Q: A lysine on one helix of the target meets a nanobody through charge, hydrogen bonding and packing at once. The target is a flavodoxin-like domain-containing protein from Entamoeba, possibly a single domain of it.

Target: MTKPLIIYYSNIKSLSGEIAHKLALAVHGDIYEVKTPKLYYRSQLNRDGTNKISKIPIIYDALDFTPYNPIYIVGETSGKYVIGPIRSWMEQNKSILTGSEKEFVYCIFGRKPDRSIKSMKAILGQPRDIIMIDTFEYPLDLHTFLHPSLPTTKKNEPFKLKLQHFIHS

Starting nanobody: QVQLVESGGGLVQPGGSLRLSCVDSRSNVFVFASNWYRQAPGKERELVAALLINGRPNYADSVKGRFTISRDNAKNTVYLQMRDLKPEDTAVYYCNLILLGSGEGDPWGQGTQVTVSS

Predicted complex (target, then binder):
Amino acid sequence: MTKPLIIYYSNIKSLSGEIAHKLALAVHGDIYEVKTPKLYYRSQLNRDGTNKISKIPIIYDALDFTPYNPIYIVGETSGKYVIGPIRSWMEQNKSILTGSEKEFVYCIFGRKPDRSIKSMKAILGQPRDIIMIDTFEYPLDLHTFLHPSLPTTKKNEPFKLKLQHFIHS
Amino acid sequence: QVQLVESGGGLVQPGGSLRLSCVDSRSNVFVFASNWYRQAPGKERELVAALLINGRPNYADSVKGRFTISRDNAKNTVYLQMRDLKPEDTAVYYCNLILLGSGEGDPWGQGTQVTVSS
Repeated sequence: MTKPLIIYYSNIKSLSGEIAHKLALAVHGDIYEVKTPKLYYRSQLNRDGTNKISKIPIIYDALDFTPYNPIYIVGETSGKYVIGPIRSWMEQNKSILTGSEKEFVYCIFGRKPDRSIKSMKAILGQPRDIIMIDTFEYPLDLHTFLHPSLPTTKKNEPFKLKLQHFIHS
Repeated sequence: QVQLVESGGGLVQPGGSLRLSCVDSRSNVFVFASNWYRQAPGKERELVAALLINGRPNYADSVKGRFTISRDNAKNTVYLQMRDLKPEDTAVYYCNLILLGSGEGDPWGQGTQVTVSS
């Protein structure tokens, strides 16, 4: 019997971490955090969003994917790509993952997530499912994700996010 | 301010049907997942069904094909449609929401009893 695996990157407590942990609870999955050799400022992560090949290094950790299916990849948008550490992780594991029967779920949050999904498809192919949270409708300050307090959506009506951007693969 | 209210439980014969409802009177929360758990006497609480924000359901093997989870966002209501009920489905059923960005945790209902017996 296989188990979901959730892949995410977070400098310090962030929306990415909250999404990954909540997803793991919902699907009874394990979590794997992509690590970088140092903390990066939001400005460095933003500038990397212009690079098709990320310049943000990650610490390589060879995972055994045998017990895991599907693989959830939680990513923040970065320009038309996914955030650098996740982009790098996907590239480094591309040959192993695309050579298997593993299913992928892309869980993307941030502004204009469609572009980031297209770039992820170019690396790992068609996902089984997409979970898409378009924060443009909730003008969250993505810069707060580098310094932890959990973002809260102010209560108002209507709650647009849950109505507009849920896509089945 | 807002509490989960479960209803729809009761006594039913084997092979019967029930529909459980779970109402969240809150507005302006971001529901990442909606779950139904159950707990039979002397057993640990187990996940029965989950519904992710993208509409993807997931079911325990023991209920696949018999139970259907759904959500009506306009009514802030999560449903569990149970068909072909069996004595082993007897339990207290609990609704749980997984909220994103809330500081108030992931709320639970008080539970509704389902008893499948002749």

With each chain numbered sequentially, not by an antibody scheme, how do they fit together?

A: Every structure and outcome here is a computed prediction, and none rests on a binding measurement. That lysine, target K22, forms a salt bridge with binder D106, hydrogen-bonds to the backbone of binder L99, and lies against binder F32 and I98. CDR3 follows this helix, CDR2 reaches target R128, D129 and I131, and CDR1 also touches target L161.

Q: What does F30Y do in the binder's CDR1?

A: F30 rests against target L161. Predicted affinity stays about the same, so the starting design remains the current lead. Y30 keeps that contact, while the pose shifts and binder R56 stops packing against target R128. The added hydroxyl seems to be tolerated without contributing much.

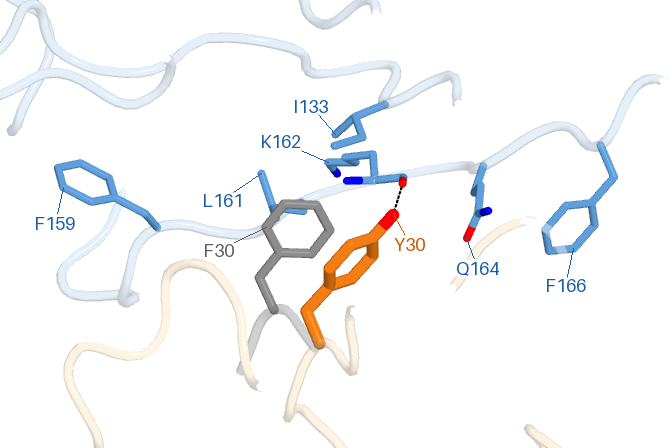
F30Y near target I133, F159 and L161, with the old side chain gray, the new one orange and target residues blue. The close-ups each come from a single predicted structure, whose polar contacts are dashed; only those that persist from model to model count as bonds in the text.

Q: And L100H in CDR3?

A: L100 touches target L15, E18 and I19. This candidate is predicted to bind far worse and is dropped. No reliable pose emerges, so one can only infer that a polar ring suits this largely nonpolar patch poorly.

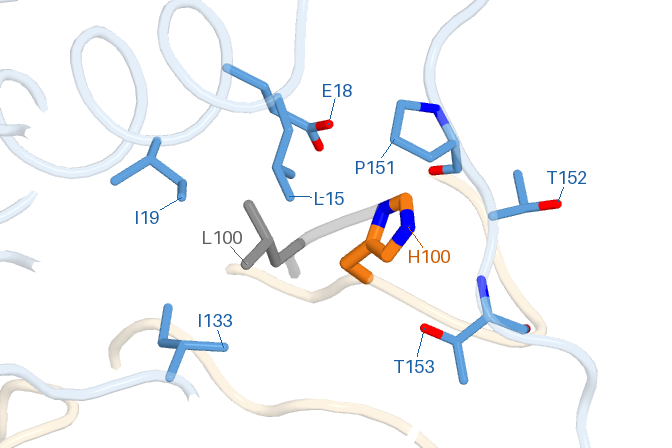
L100H laid onto the earlier pose, near target L15, E18 and I19.

Q: How does R56Y fare in CDR2?

A: R56 lies against target R128 and D129, close to the like charge of the first and salt-bridged to the second. The change is predicted to weaken binding, so arginine stays. Y56 touches both and hydrogen-bonds to R128, which apparently does not repay the lost salt bridge.

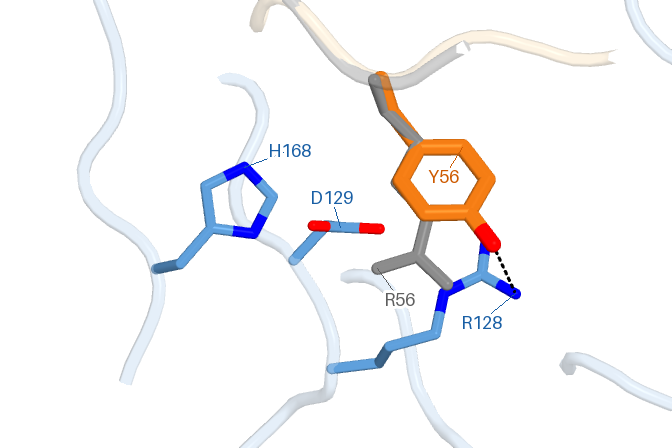
R56Y beside target R128 and D129.

Q: What about L100I?

A: Leucine here meets target L15, E18 and I19. The candidate scores about level with the current lead and is not adopted. I100 contacts target I19 and K22, suggesting that another aliphatic shape can settle on the helix comparably well.

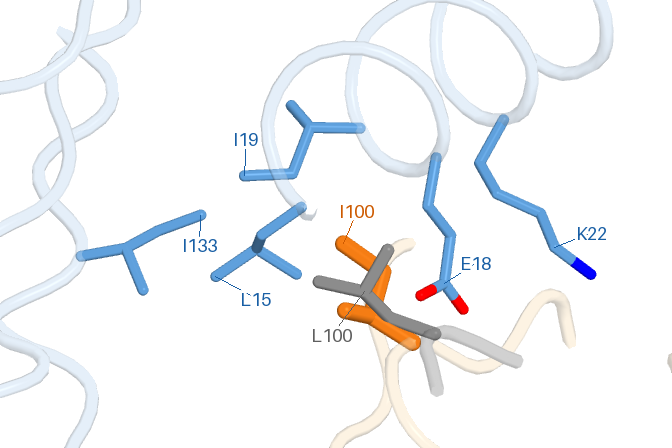
L100I with target L15, E18, I19 and K22.

Q: What happens with S27R in CDR1?

A: Binder S27 has no stable contact with the target. Predicted affinity is essentially unchanged, and serine stays. Arginine finds no steady partner either, which probably explains the result. The pose does move: binder F30 trades target L161 for Y138, and binder N54 gains a hydrogen bond to target D129.

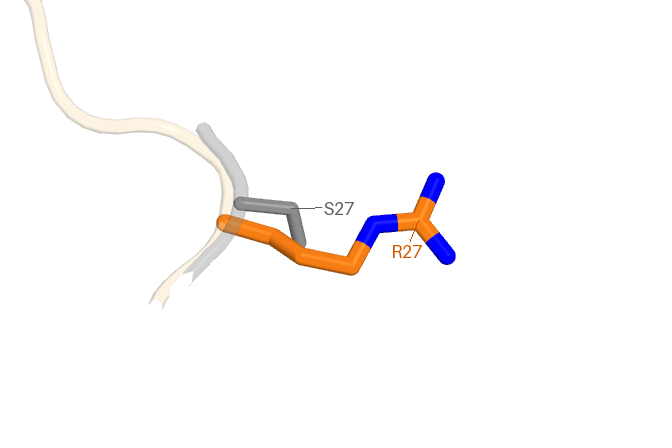
S27R with the old binder laid onto the new pose and no target residue close enough to draw.

Q: And F32P, in the same loop?

A: F32 sits against target K22 and L23. Proline is expected to reduce affinity sharply and is rejected. There is no dependable pose to inspect. The change both removes a broad aromatic surface and constrains the backbone, and either could be responsible.

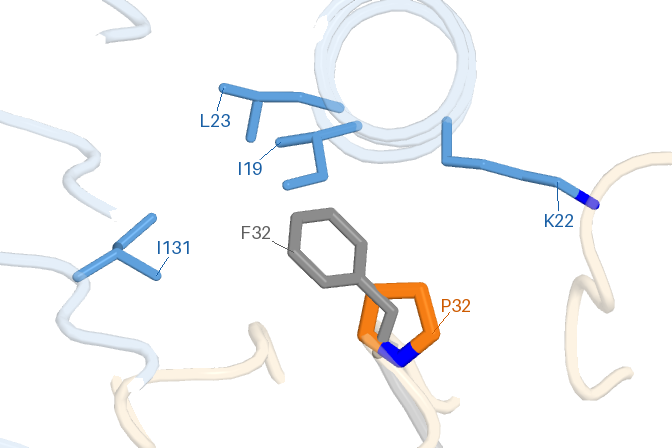
F32P laid onto the earlier pose, near target I19, K22 and L23.

Q: How does L100Q compare?

A: It replaces the leucine lying on target L15, E18 and I19. The candidate scores far below the current lead and is discarded. It cannot be placed with confidence. An amide gives up hydrogen bonds to water when buried, and this patch may offer little in return.

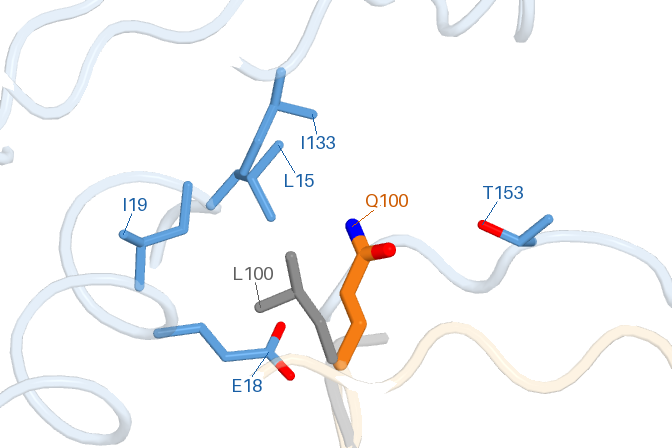
L100Q laid onto the earlier pose, beside target L15, E18 and I19.

Q: And L100N?

A: The same leucine contacts, target L15, E18 and I19, are involved. Predicted affinity decreases steeply, so leucine stays. Again no trustworthy pose results. With amides of both lengths faring badly, polarity looks a likelier cause than reach.

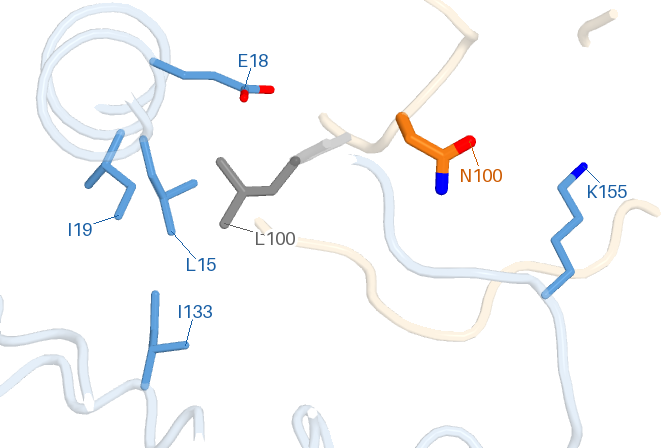
L100N laid onto the earlier pose, with target L15, E18 and I19.

Q: What does D106Y do in CDR3?

A: D106 makes the salt bridge to target K22. The change is predicted to weaken binding greatly and is not kept. The pose is uncertain, but neutral tyrosine cannot supply the lysine's countercharge, which suggests that this pairing anchors the loop.

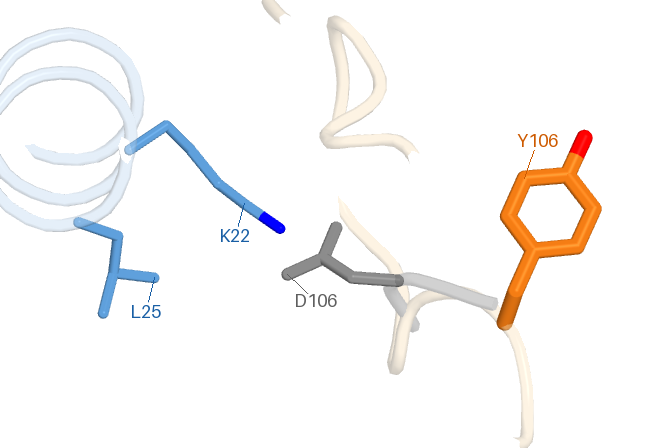
D106Y laid onto the earlier pose, near target K22 and L25.

Q: What about N54T in CDR2?

A: N54 touches target I131, on a strand. This candidate is predicted to bind better and becomes the current lead. T54 contacts both target D129 and I131. Elsewhere, binder F30 gains target L163, binder F32 gains target I19, and binder A33 meets target A26, while binder R56 stops packing against D129 but keeps its salt bridge. The branched threonine may fit the strand more closely and help seat the neighbouring loop.

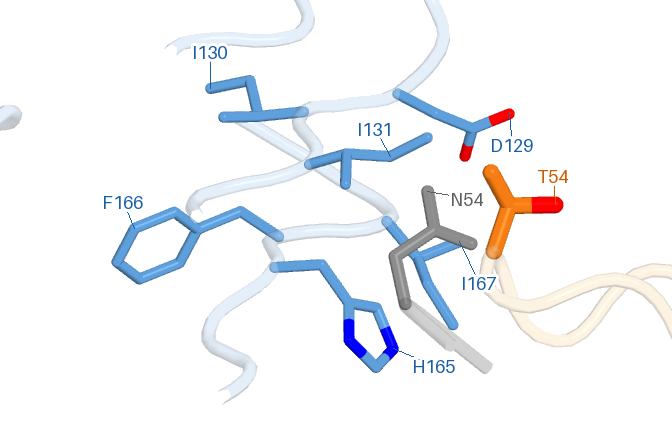
N54T beside target D129, I130 and I131.

Q: With T54 in place, what does I53W do next door?

A: I53 lies against target I131 and L163 and has a backbone hydrogen bond to target H165. Predicted affinity decreases greatly, so isoleucine is retained. In a shifted pose, W53 touches target L23, V27, Y72, I131 and H165, without that hydrogen bond. Binder T54 trades target I131 for H165, and binder F32 loses target I19. The bulky ring seems to make its contacts at the expense of the surrounding fit.

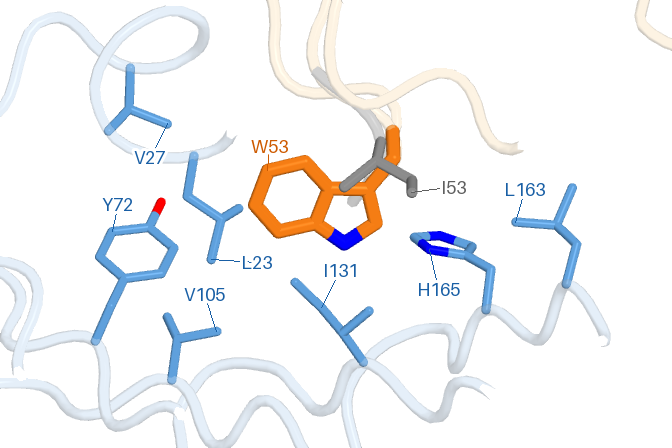
I53W among target L23, V27, Y72, I131 and H165.

Q: How does R56E fare?

A: R56 now touches the like-charged target R128 and salt-bridges to target D129. The candidate is predicted to bind about as well as the current lead, which stands. E56 forms a salt bridge with R128 instead, the pose shifts, and binder F30 loses target L163. With opposite charges adjacent on the target, either charge can apparently find a partner, whereas neutral tyrosine can form no ion pair.

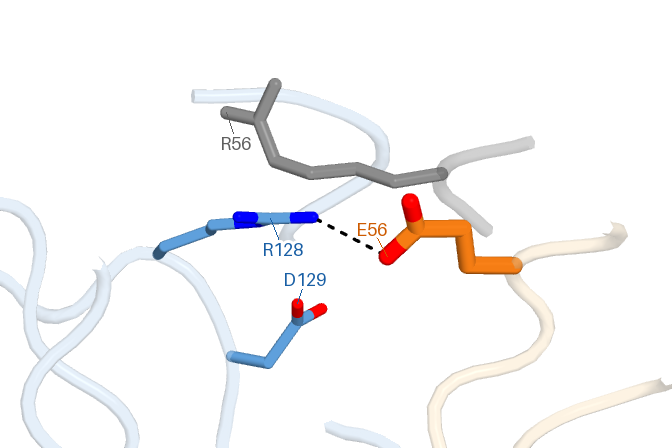
R56E beside target R128 and D129.

Q: And L100G?

A: In the current lead, L100 contacts target E18, I19 and L161. Glycine is expected to reduce affinity and is set aside. The pose shifts, and G100 only grazes target F145. Lost packing and a looser backbone are plausible causes. The penalty is milder than those of histidine and the amides, though against a different lead, so a polar group here may cost more than a gap.

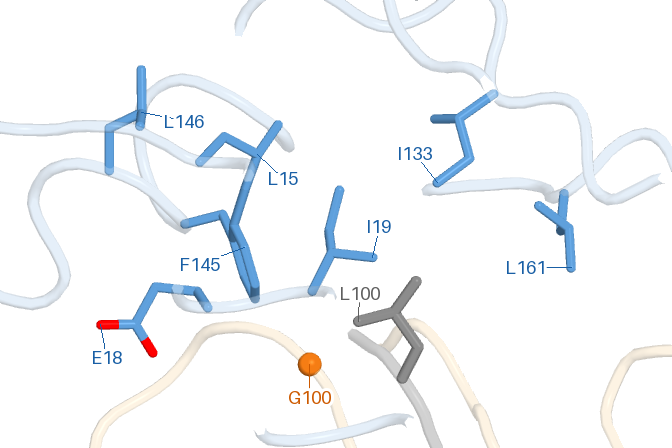
L100G with target E18, I19, F145 and L161.

Q: What happens with F30L?

A: F30 now touches target I131, I133, L161 and L163. Predicted affinity increases, and F30L+N54T becomes the current lead. The pose adjusts, with L30 touching just target I133 and L161. Contacts alone do not explain the gain. Perhaps leucine fits this nonpolar patch with less strain than either aromatic ring.

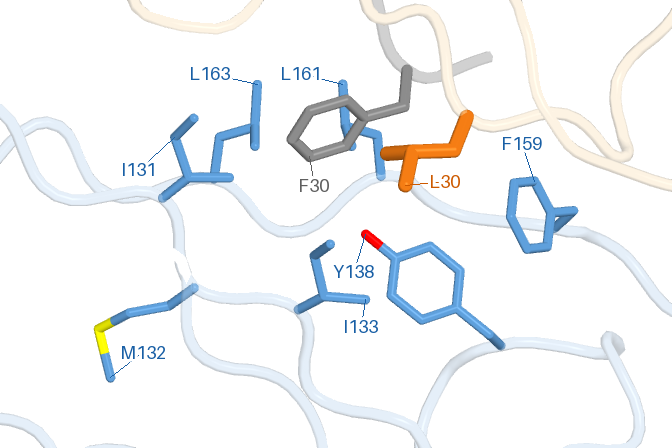
F30L among target I131, I133, L161 and L163.

Q: What about I98L in CDR3?

A: I98 rests on target K22 and A26. This candidate scores far below the current lead and is dropped. L98 touches target K22 and L25 in a shifted pose. Binder A50 meets target A26, binder N58 hydrogen-bonds to that residue's backbone, and binder L52 gains target L23. Meanwhile binder A33, I53 and T54 lose target A26, I131 and D129, respectively. Moving the side chain's branch point seems enough to reseat the nanobody and loosen CDR2 from the strand.

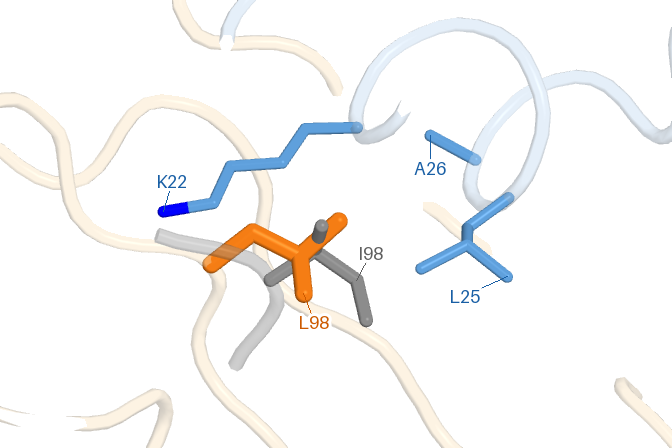
I98L beside target K22, L25 and A26.

Q: How does L100M compare?

A: L100 touches only target E18 in the current lead. Predicted affinity holds about steady, and leucine stays. M100 reaches target E18 and I19, consistent with a position that accepts several nonpolar shapes.

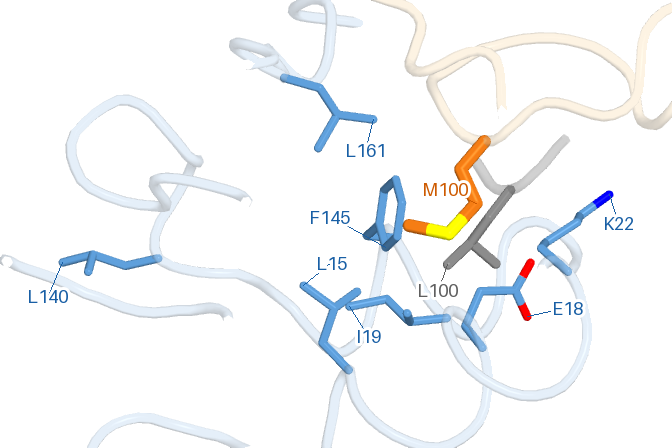
L100M near target L15, E18, I19 and K22.

Q: Which design comes out best overall?

A: It is F30L+N54T, which is predicted to bind far better than the starting nanobody and has a confidently modelled interface.

Final nanobody: QVQLVESGGGLVQPGGSLRLSCVDSRSNVLVFASNWYRQAPGKERELVAALLITGRPNYADSVKGRFTISRDNAKNTVYLQMRDLKPEDTAVYYCNLILLGSGEGDPWGQGTQVTVSS

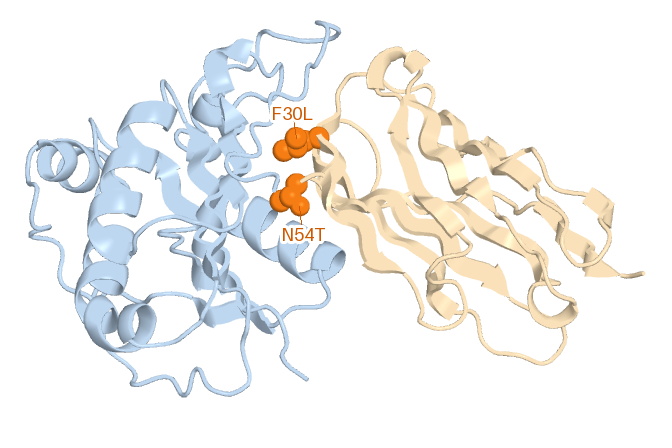
The whole final complex, with the target pale blue, the binder pale orange and the side chains changed by F30L+N54T as orange spheres.

Q: What does this target want from a binder?

A: Along the target's helix, the predictions favor surrounding K22 with an acidic side chain at binder 106, the backbone of binder L99, an aromatic ring at binder 32 and isoleucine at binder 98. Binder A33 and L52 add nonpolar contacts with target A26 and V27, though no candidate tests them. Binder 100 does best with a nonpolar chain such as leucine, isoleucine or methionine.

Toward the target's strand and nearby loop, the predictions favor modestly sized binder residues: leucine at 30 against target I133 and L161, isoleucine at 53 against target I131 and L163, and threonine at 54 against target D129 and I131. Binder 56 appears to prefer a charge of either sign, pairing with target R128 or D129.

The predictions argue against polar residues or glycine at binder 100, proline at 32, tryptophan at 53, and tyrosine in place of the charges at 56 and 106. They also disfavor leucine at 98, where shape seems to matter even between side chains of the same size.